Designing a minibinder against a copper(I)-binding protein

The target is a copper(I)-binding protein from Sulfuricellaceae. The site of interest spans several beta strands and neighbouring loops, mixing hydrophobic side chains with charged and polar ones. Every structure and binding outcome described here is a computer prediction, not a measurement.

Target sequence: MLCTLLFSGSNALAKSDNLTVSKAWVRATVPGQEVSGAFMDLTSKTNARLIKAESPVAEIVEIHSMSMQNGVMNMREIKELDLPAGKTIQLAPGGFHIMLINLSKQLKAGDSIPIKLTIKEAGNTDSVISIDAKVK

Starting binder, 81 residues: DLREILEEILESADPNDPNSIKIYEIYVRIADVVEKGIDRDEVIDILRQLVALYEQAPKLTPKQKRIIRKLMIAASKLLSQ

Here is the predicted structure of the unmutated complex.
Amino acid sequence: MLCTLLFSGSNALAKSDNLTVSKAWVRATVPGQEVSGAFMDLTSKTNARLIKAESPVAEIVEIHSMSMQNGVMNMREIKELDLPAGKTIQLAPGGFHIMLINLSKQLKAGDSIPIKLTIKEAGNTDSVISIDAKVK
Amino acid sequence: DLREILEEILESADPNDPNSIKIYEIYVRIADVVEKGIDRDEVIDILRQLVALYEQAPKLTPKQKRIIRKLMIAASKLLSQ
């Protein structure tokens, strides 16, 4: 049957049973502020990498890390964040985090912000997990 | 207004405080974009540094946090143009 396959074979819409995301939150903004940070704890049962973050509330979403440069702590964008099996990696103020740039709306305390995370797992399988982050 | 933000920066400036220095430096970058014409990539980088400063810098005072948010607002307006 040539049924309209409806893109059934082209999307890996798998939930990642191997990834736990907890304590997800986003910093509230004031009127006119179009940038913020998102924070969470990530624990993967297997060796994996966080390779992408997206949210409908922001045009640009970037994963950032801390680095030391000439004795000064600097934050910069990274393409992948390693998630070693069994270890909790914290995206927290002062460390790794997700930047939300060019926000489409003010983020008010109590709001729930959807964030999609793309994880590359062992065997080079990509999976996507959607979470809701509370604005604080 | 950038003029008002600059007055607030200078009122609380401490040349021995790295955070005070970075705040002034970022203000200058914003003022330069306004004067020379909007460069979207420069504005995005300014916003990156403002978030980094707000979230990562040790020992920010409440006044410095408020100034950084005002700079975020100013830079955000440039991005929307």

The binder meets the target through its third and fourth helices. Helix 3 lies mainly against the strands, while helix 4 runs beside the target loop from Ala28 to Glu34. Each mutant carries one substitution in the binder and is compared with the incumbent, the best design so far, from which it is made.

Q: In the computational model, does R40E tighten or loosen the complex with the target?

A: It loosens the modelled complex greatly. The binder's Arg40, on helix 3, forms a salt bridge with target Glu59. With glutamate there, no reliable bound arrangement emerges. The likely reason is that reversing the charge turns an attraction into a repulsion between acidic side chains. The starting design remains the incumbent.

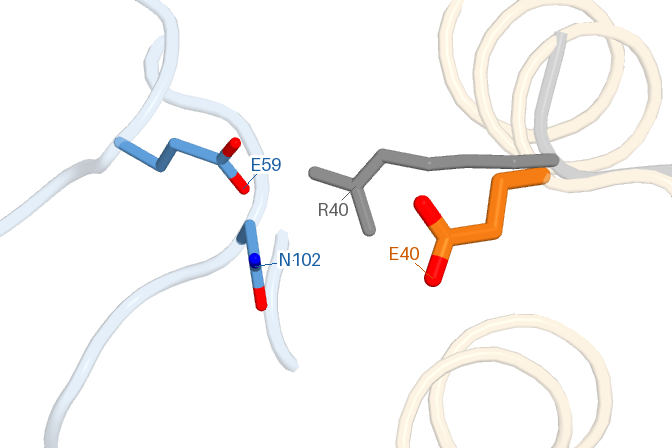
R40E is laid onto the earlier design's pose, with the old side chain in gray, the new one in orange, and target Glu59 and Asn102 in blue. Only one of the repeated predictions is pictured each time, with dashes for its possible hydrogen bonds; the text counts only contacts that most of the models share.

Q: How does L47Y alter the interaction between the binder and the target?

A: The predicted interaction is much diminished. Leu47, on binder helix 3, makes a hydrophobic contact with target Val35, whereas the tyrosine mutant cannot be placed on the target with confidence. A larger, rigid ring ending in a hydroxyl probably fits poorly where leucine sits. Leu47 stays.

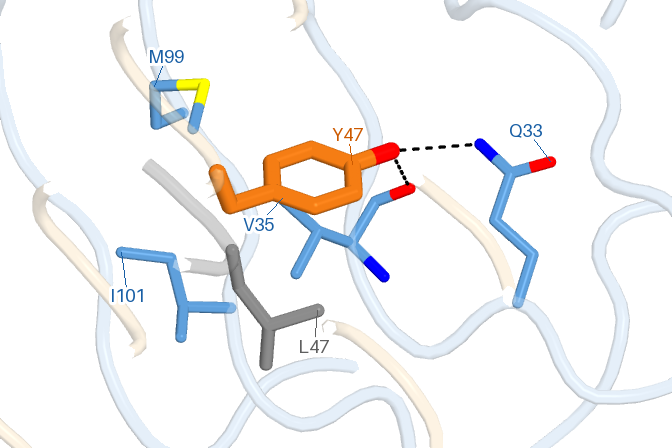
L47Y is shown with target Gln33, Val35, Met99 and Ile101.

Q: With Y54M, is binding to the target tightened or loosened?

A: Loosened a great deal, by the look of the prediction. The binder's Tyr54, also on helix 3, rests against target Arg27. Methionine leaves the binding mode uncertain. An aromatic ring offers arginine a broad, flat partner, which a slender, flexible chain may be unable to replace. Tyr54 is retained.

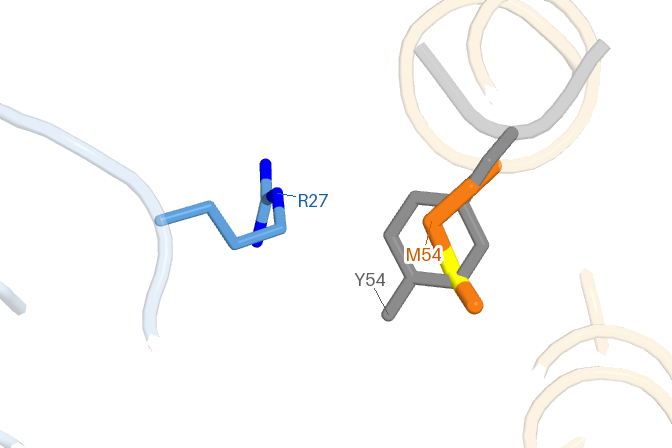
Y54M is shown beside target Arg27.

Q: Does V51W cost us anything in binding to the target?

A: No, predicted binding holds at about the same level. Val51 on binder helix 3 touches target Val35 and Met99. Tryptophan keeps those contacts, reaches target Arg27, Ser36 and Gly37, and hydrogen bonds to target His97. Elsewhere, however, binder Tyr54 loses contact with target Arg27, binder Glu55 with target Phe39, and binder Gln56 gives up its hydrogen bond to the backbone of target Gly95. The gains and losses may cancel, and the incumbent keeps Val51.

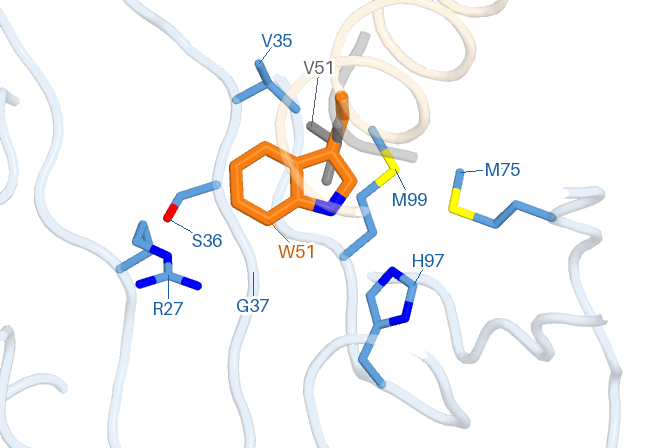
V51W is shown among target Arg27, Val35, Ser36, Gly37, Met75, His97 and Met99.

Q: In the model, does I73F tighten or loosen the complex?

A: It loosens the modelled complex sharply. Ile73, on binder helix 4, lies against Val30, Gly32 and Gln33 of the target loop. Phenylalanine is hydrophobic too, yet yields no convincing complex, suggesting that its ring is too bulky so near the loop. The substitution is dropped.

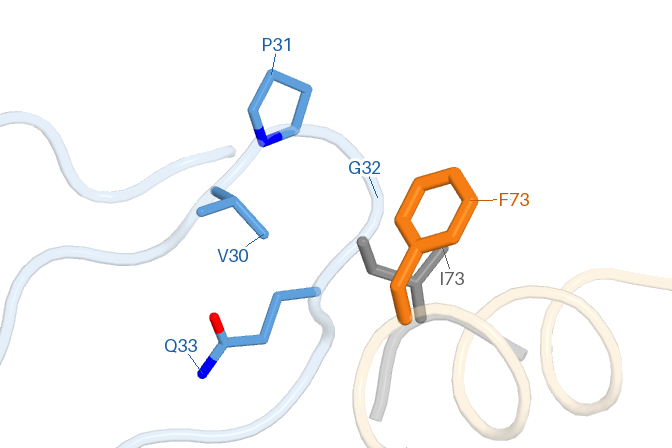
I73F is shown against target Val30, Pro31, Gly32 and Gln33.

Q: How does I73Y alter the interaction with the target?

A: The computed interaction is greatly diminished. In place of the binder isoleucine's contacts with the target loop, there is no dependable interface to inspect. Tyrosine's hydroxyl could in principle bond to the loop, but it brings no rescue, which again points to the size of the ring. The incumbent is unchanged.

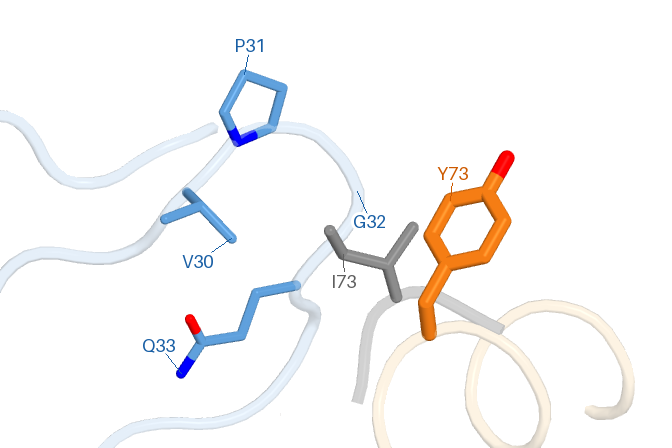
I73Y is shown against target Val30, Pro31, Gly32 and Gln33.

Q: With E55Q, is binding tightened or loosened?

A: Greatly loosened, going by the model. Glu55 on binder helix 3 touches target Arg27 and Phe39, forms a salt bridge with that arginine, and shares a backbone hydrogen bond with target Gly94. Glutamine has nearly the same shape but no charge, and the mutant finds no well-defined position on the target. The salt bridge therefore seems important, and Glu55 stays.

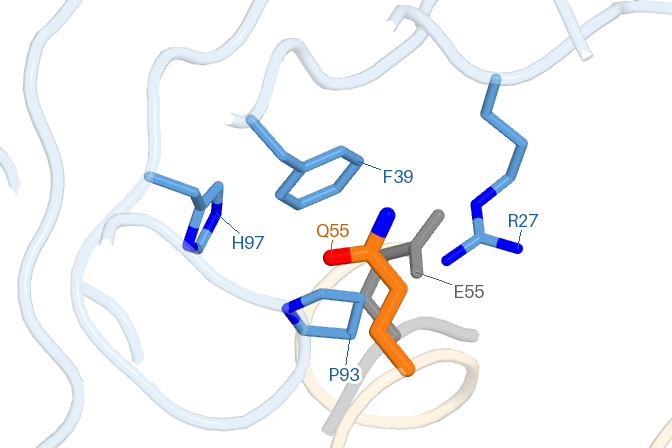
E55Q is shown with target Arg27, Phe39, Pro93 and His97.

Q: Does I73V cost us anything in binding?

A: No, it brings a large gain in predicted binding. Valine keeps the binder's contacts with target Gly32 and Gln33 but no longer reaches target Val30. It is branched like isoleucine and one carbon smaller, so it may let helix 4 settle more comfortably against the loop, although the contacts alone do not explain so large a gain. The Val73 mutant becomes the incumbent.

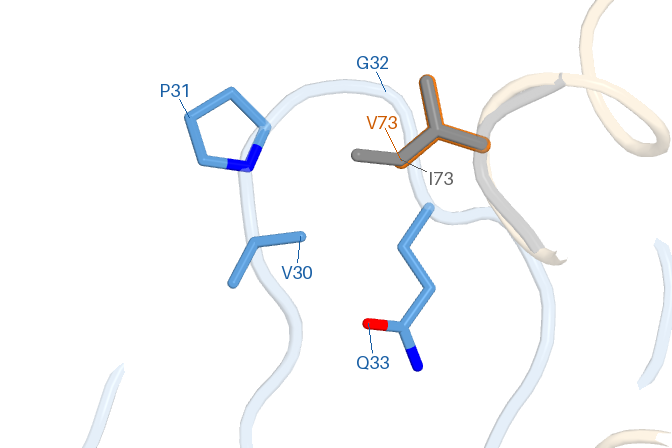
I73V is shown against target Val30, Pro31, Gly32 and Gln33.

Q: With Val73 now in the binder, does E55Q tighten or loosen the modelled complex?

A: It again loosens the modelled complex greatly. In this incumbent, binder Glu55 lacks the backbone bond to target Gly94 but still touches target Phe39 and pairs with target Arg27. Glutamine once more gives no trustworthy bound structure. The same result in both backgrounds strengthens the inference that the negative charge matters, and Glu55 is kept.

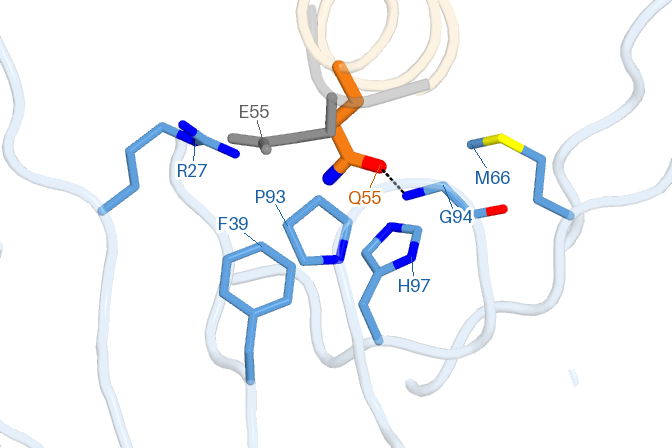
E55Q is shown with target Arg27, Phe39, Met66, Pro93, Gly94 and His97.

Q: How does R69W alter the interaction with the target?

A: The predicted interaction is severely diminished. Arg69 on binder helix 4 lies along target Val30 and hydrogen bonds to target Gln33 and the backbone of target Ala28. With tryptophan, the model cannot settle on a complex. A stiff, bulky ring probably cannot follow the loop and reach its polar groups as arginine does. Arg69 stays.

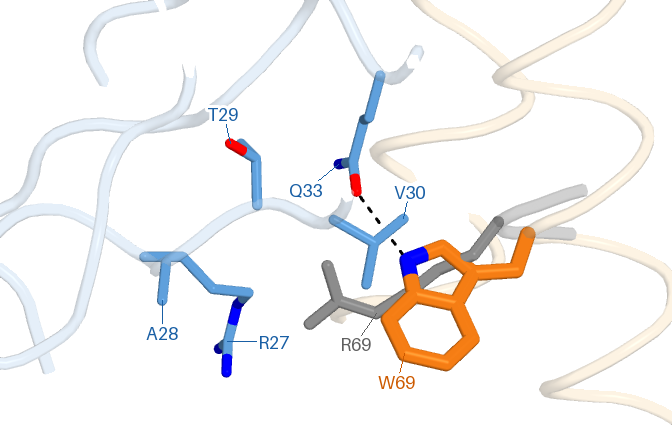
R69W is shown with target Arg27, Ala28, Thr29, Val30 and Gln33.

Q: With R69Q, is binding tightened or loosened?

A: Seemingly neither, as the prediction is about the same. Glutamine keeps the hydrogen bond to target Gln33 but loses the contacts with target Ala28 and Val30. Binder Gln56 also loses a hydrogen bond that it makes in the incumbent to the backbone of target Gly94. Binder position 69 thus appears able to do without a positive charge, perhaps provided that a flexible polar side chain still reaches target Gln33. With no clear gain, the incumbent keeps Arg69.

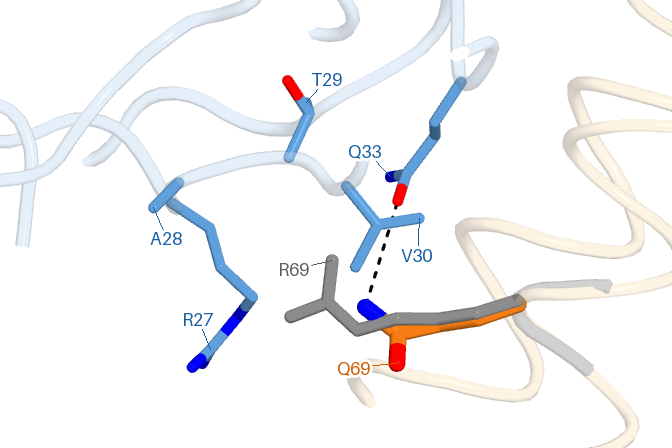
R69Q is shown with target Arg27, Ala28, Thr29, Val30 and Gln33.

Q: Does V73D cost us anything in binding?

A: Yes, much of the predicted binding is lost. The binder's Val73 nestles against target Gly32 and Gln33, while the aspartate mutant has no credible placement. Small size is evidently not enough. Pressing a charged group against the loop probably strips away its water without offering a partner in return. Val73 is retained.

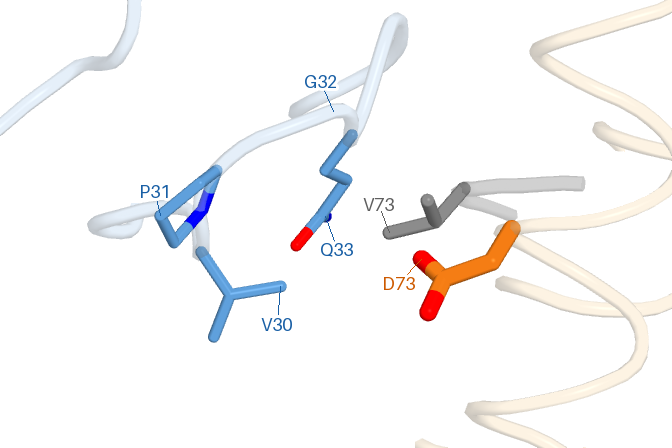
V73D is shown against target Val30, Pro31, Gly32 and Gln33.

Q: In the model, does S80H tighten or loosen the complex?

A: It tightens the modelled complex. Ser80, on helix 4 near the binder's C terminus, makes no lasting contact with the target. Histidine reaches target Glu34, lying against it and forming a hydrogen bond. The longer polar side chain seems to extend the interface across a gap that serine cannot span. His80 joins Val73 in the new incumbent.

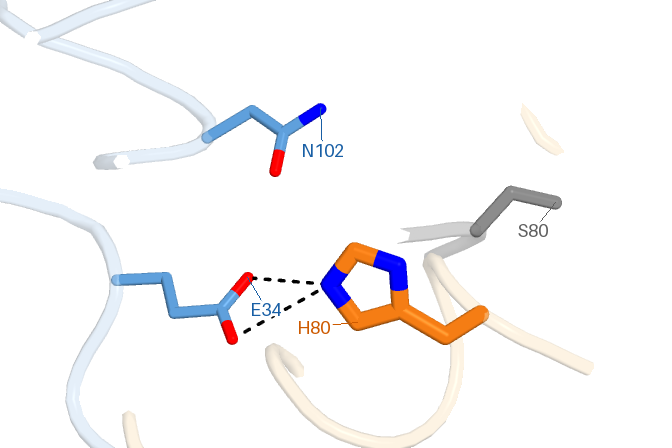
S80H is shown with target Glu34 and Asn102.

Q: With His80 in the binder, how does V73I alter the interaction?

A: The predicted interaction is diminished. Restoring isoleucine brings back the contact with target Val30, alongside those with target Gly32 and Gln33. Valine is thus preferred with or without His80, plausibly because the extra carbon crowds the loop. An added contact need not mean a better fit, and Val73 stays.

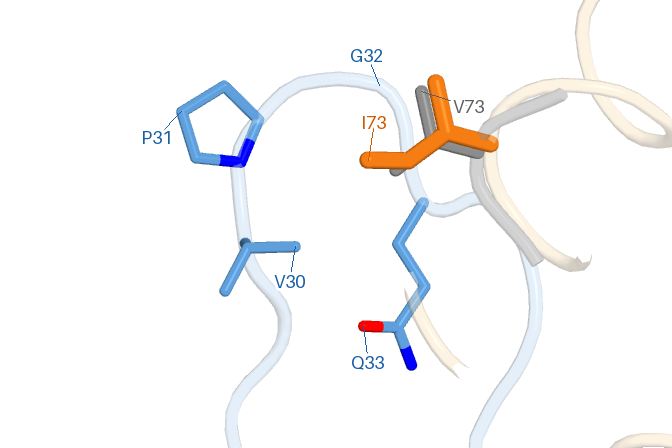
V73I is shown against target Val30, Pro31, Gly32 and Gln33.

Q: With Q56M, is binding tightened or loosened?

A: Tightened, by the look of the model. In the incumbent, Gln56 on binder helix 3 touches target Met66, Pro93, Gly94 and His97, with hydrogen bonds to that histidine and to the target backbone at Gly94 and Gly95. Methionine gives up those bonds and the proline contact while remaining against target Met66, Gly94 and His97. A polar group must shed water to bond at an interface, so glutamine's bonds may bring little net benefit, and a flexible nonpolar chain may suit this patch better. Met56 is carried forward with Val73 and His80.

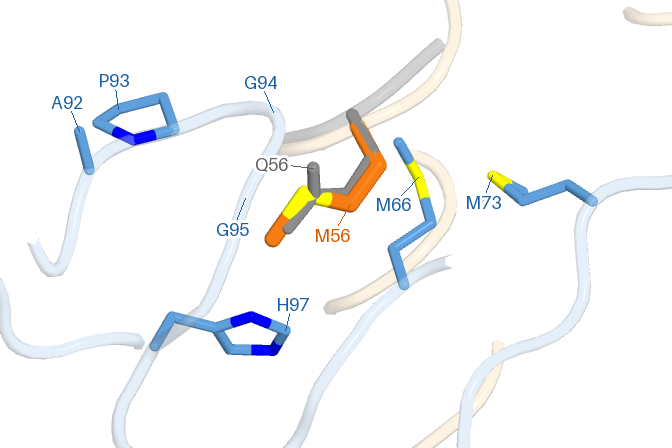
Q56M is shown among target Met66, Met73, Ala92, Pro93, Gly94, Gly95 and His97.

Q: Does D17N cost us anything in binding?

A: There is no evident cost, as predicted binding holds about level. Asp17 sits in a binder loop, and neither it nor asparagine makes a persistent contact with the target. Removing a charge away from the interface presumably matters little, and the incumbent keeps Asp17.

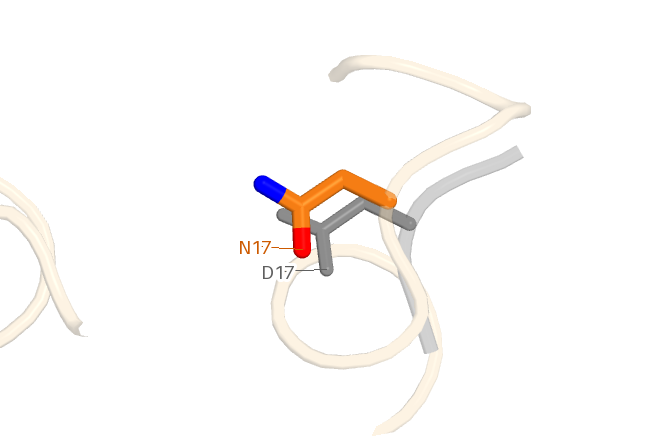
D17N is shown with no target residue close enough to be drawn.

The best design overall carries Q56M, I73V and S80H. It is predicted to bind far better than the starting design, and its interface is modelled with confidence.

Final sequence: DLREILEEILESADPNDPNSIKIYEIYVRIADVVEKGIDRDEVIDILRQLVALYEMAPKLTPKQKRIIRKLMVAASKLLHQ

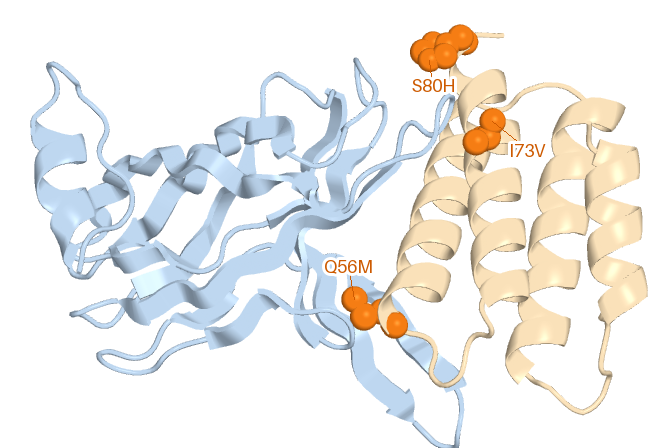
The whole final complex is shown with the target in pale blue, the binder in pale orange, and the side chains changed by Q56M, I73V and S80H as orange spheres.

On binder helix 3, the predictions favor matched charges around a hydrophobic centre. Arg40 pairs with target Glu59, Glu55 and the aromatic Tyr54 engage target Arg27, and Leu47 meets target Val35. Binder position 51 accepts valine or tryptophan, while position 56 does better with methionine than glutamine. The binder's Ile44, Ala52 and Arg48, the last in a salt bridge with target Glu62, also lie in the interface, as do Met72, Ser76 and Leu79 on helix 4, though no mutant tests them.

On binder helix 4, the predictions favor a small, nonpolar valine at 73 against the target loop, a flexible hydrogen-bonding side chain such as arginine or glutamine at 69, and histidine at 80 to reach target Glu34. Across the binder, they argue against reversing the charge at 40, neutralizing it at 55, trading the ring at 54 for methionine, placing aspartate at 73, or introducing bulky aromatic rings at 47, 69 or 73.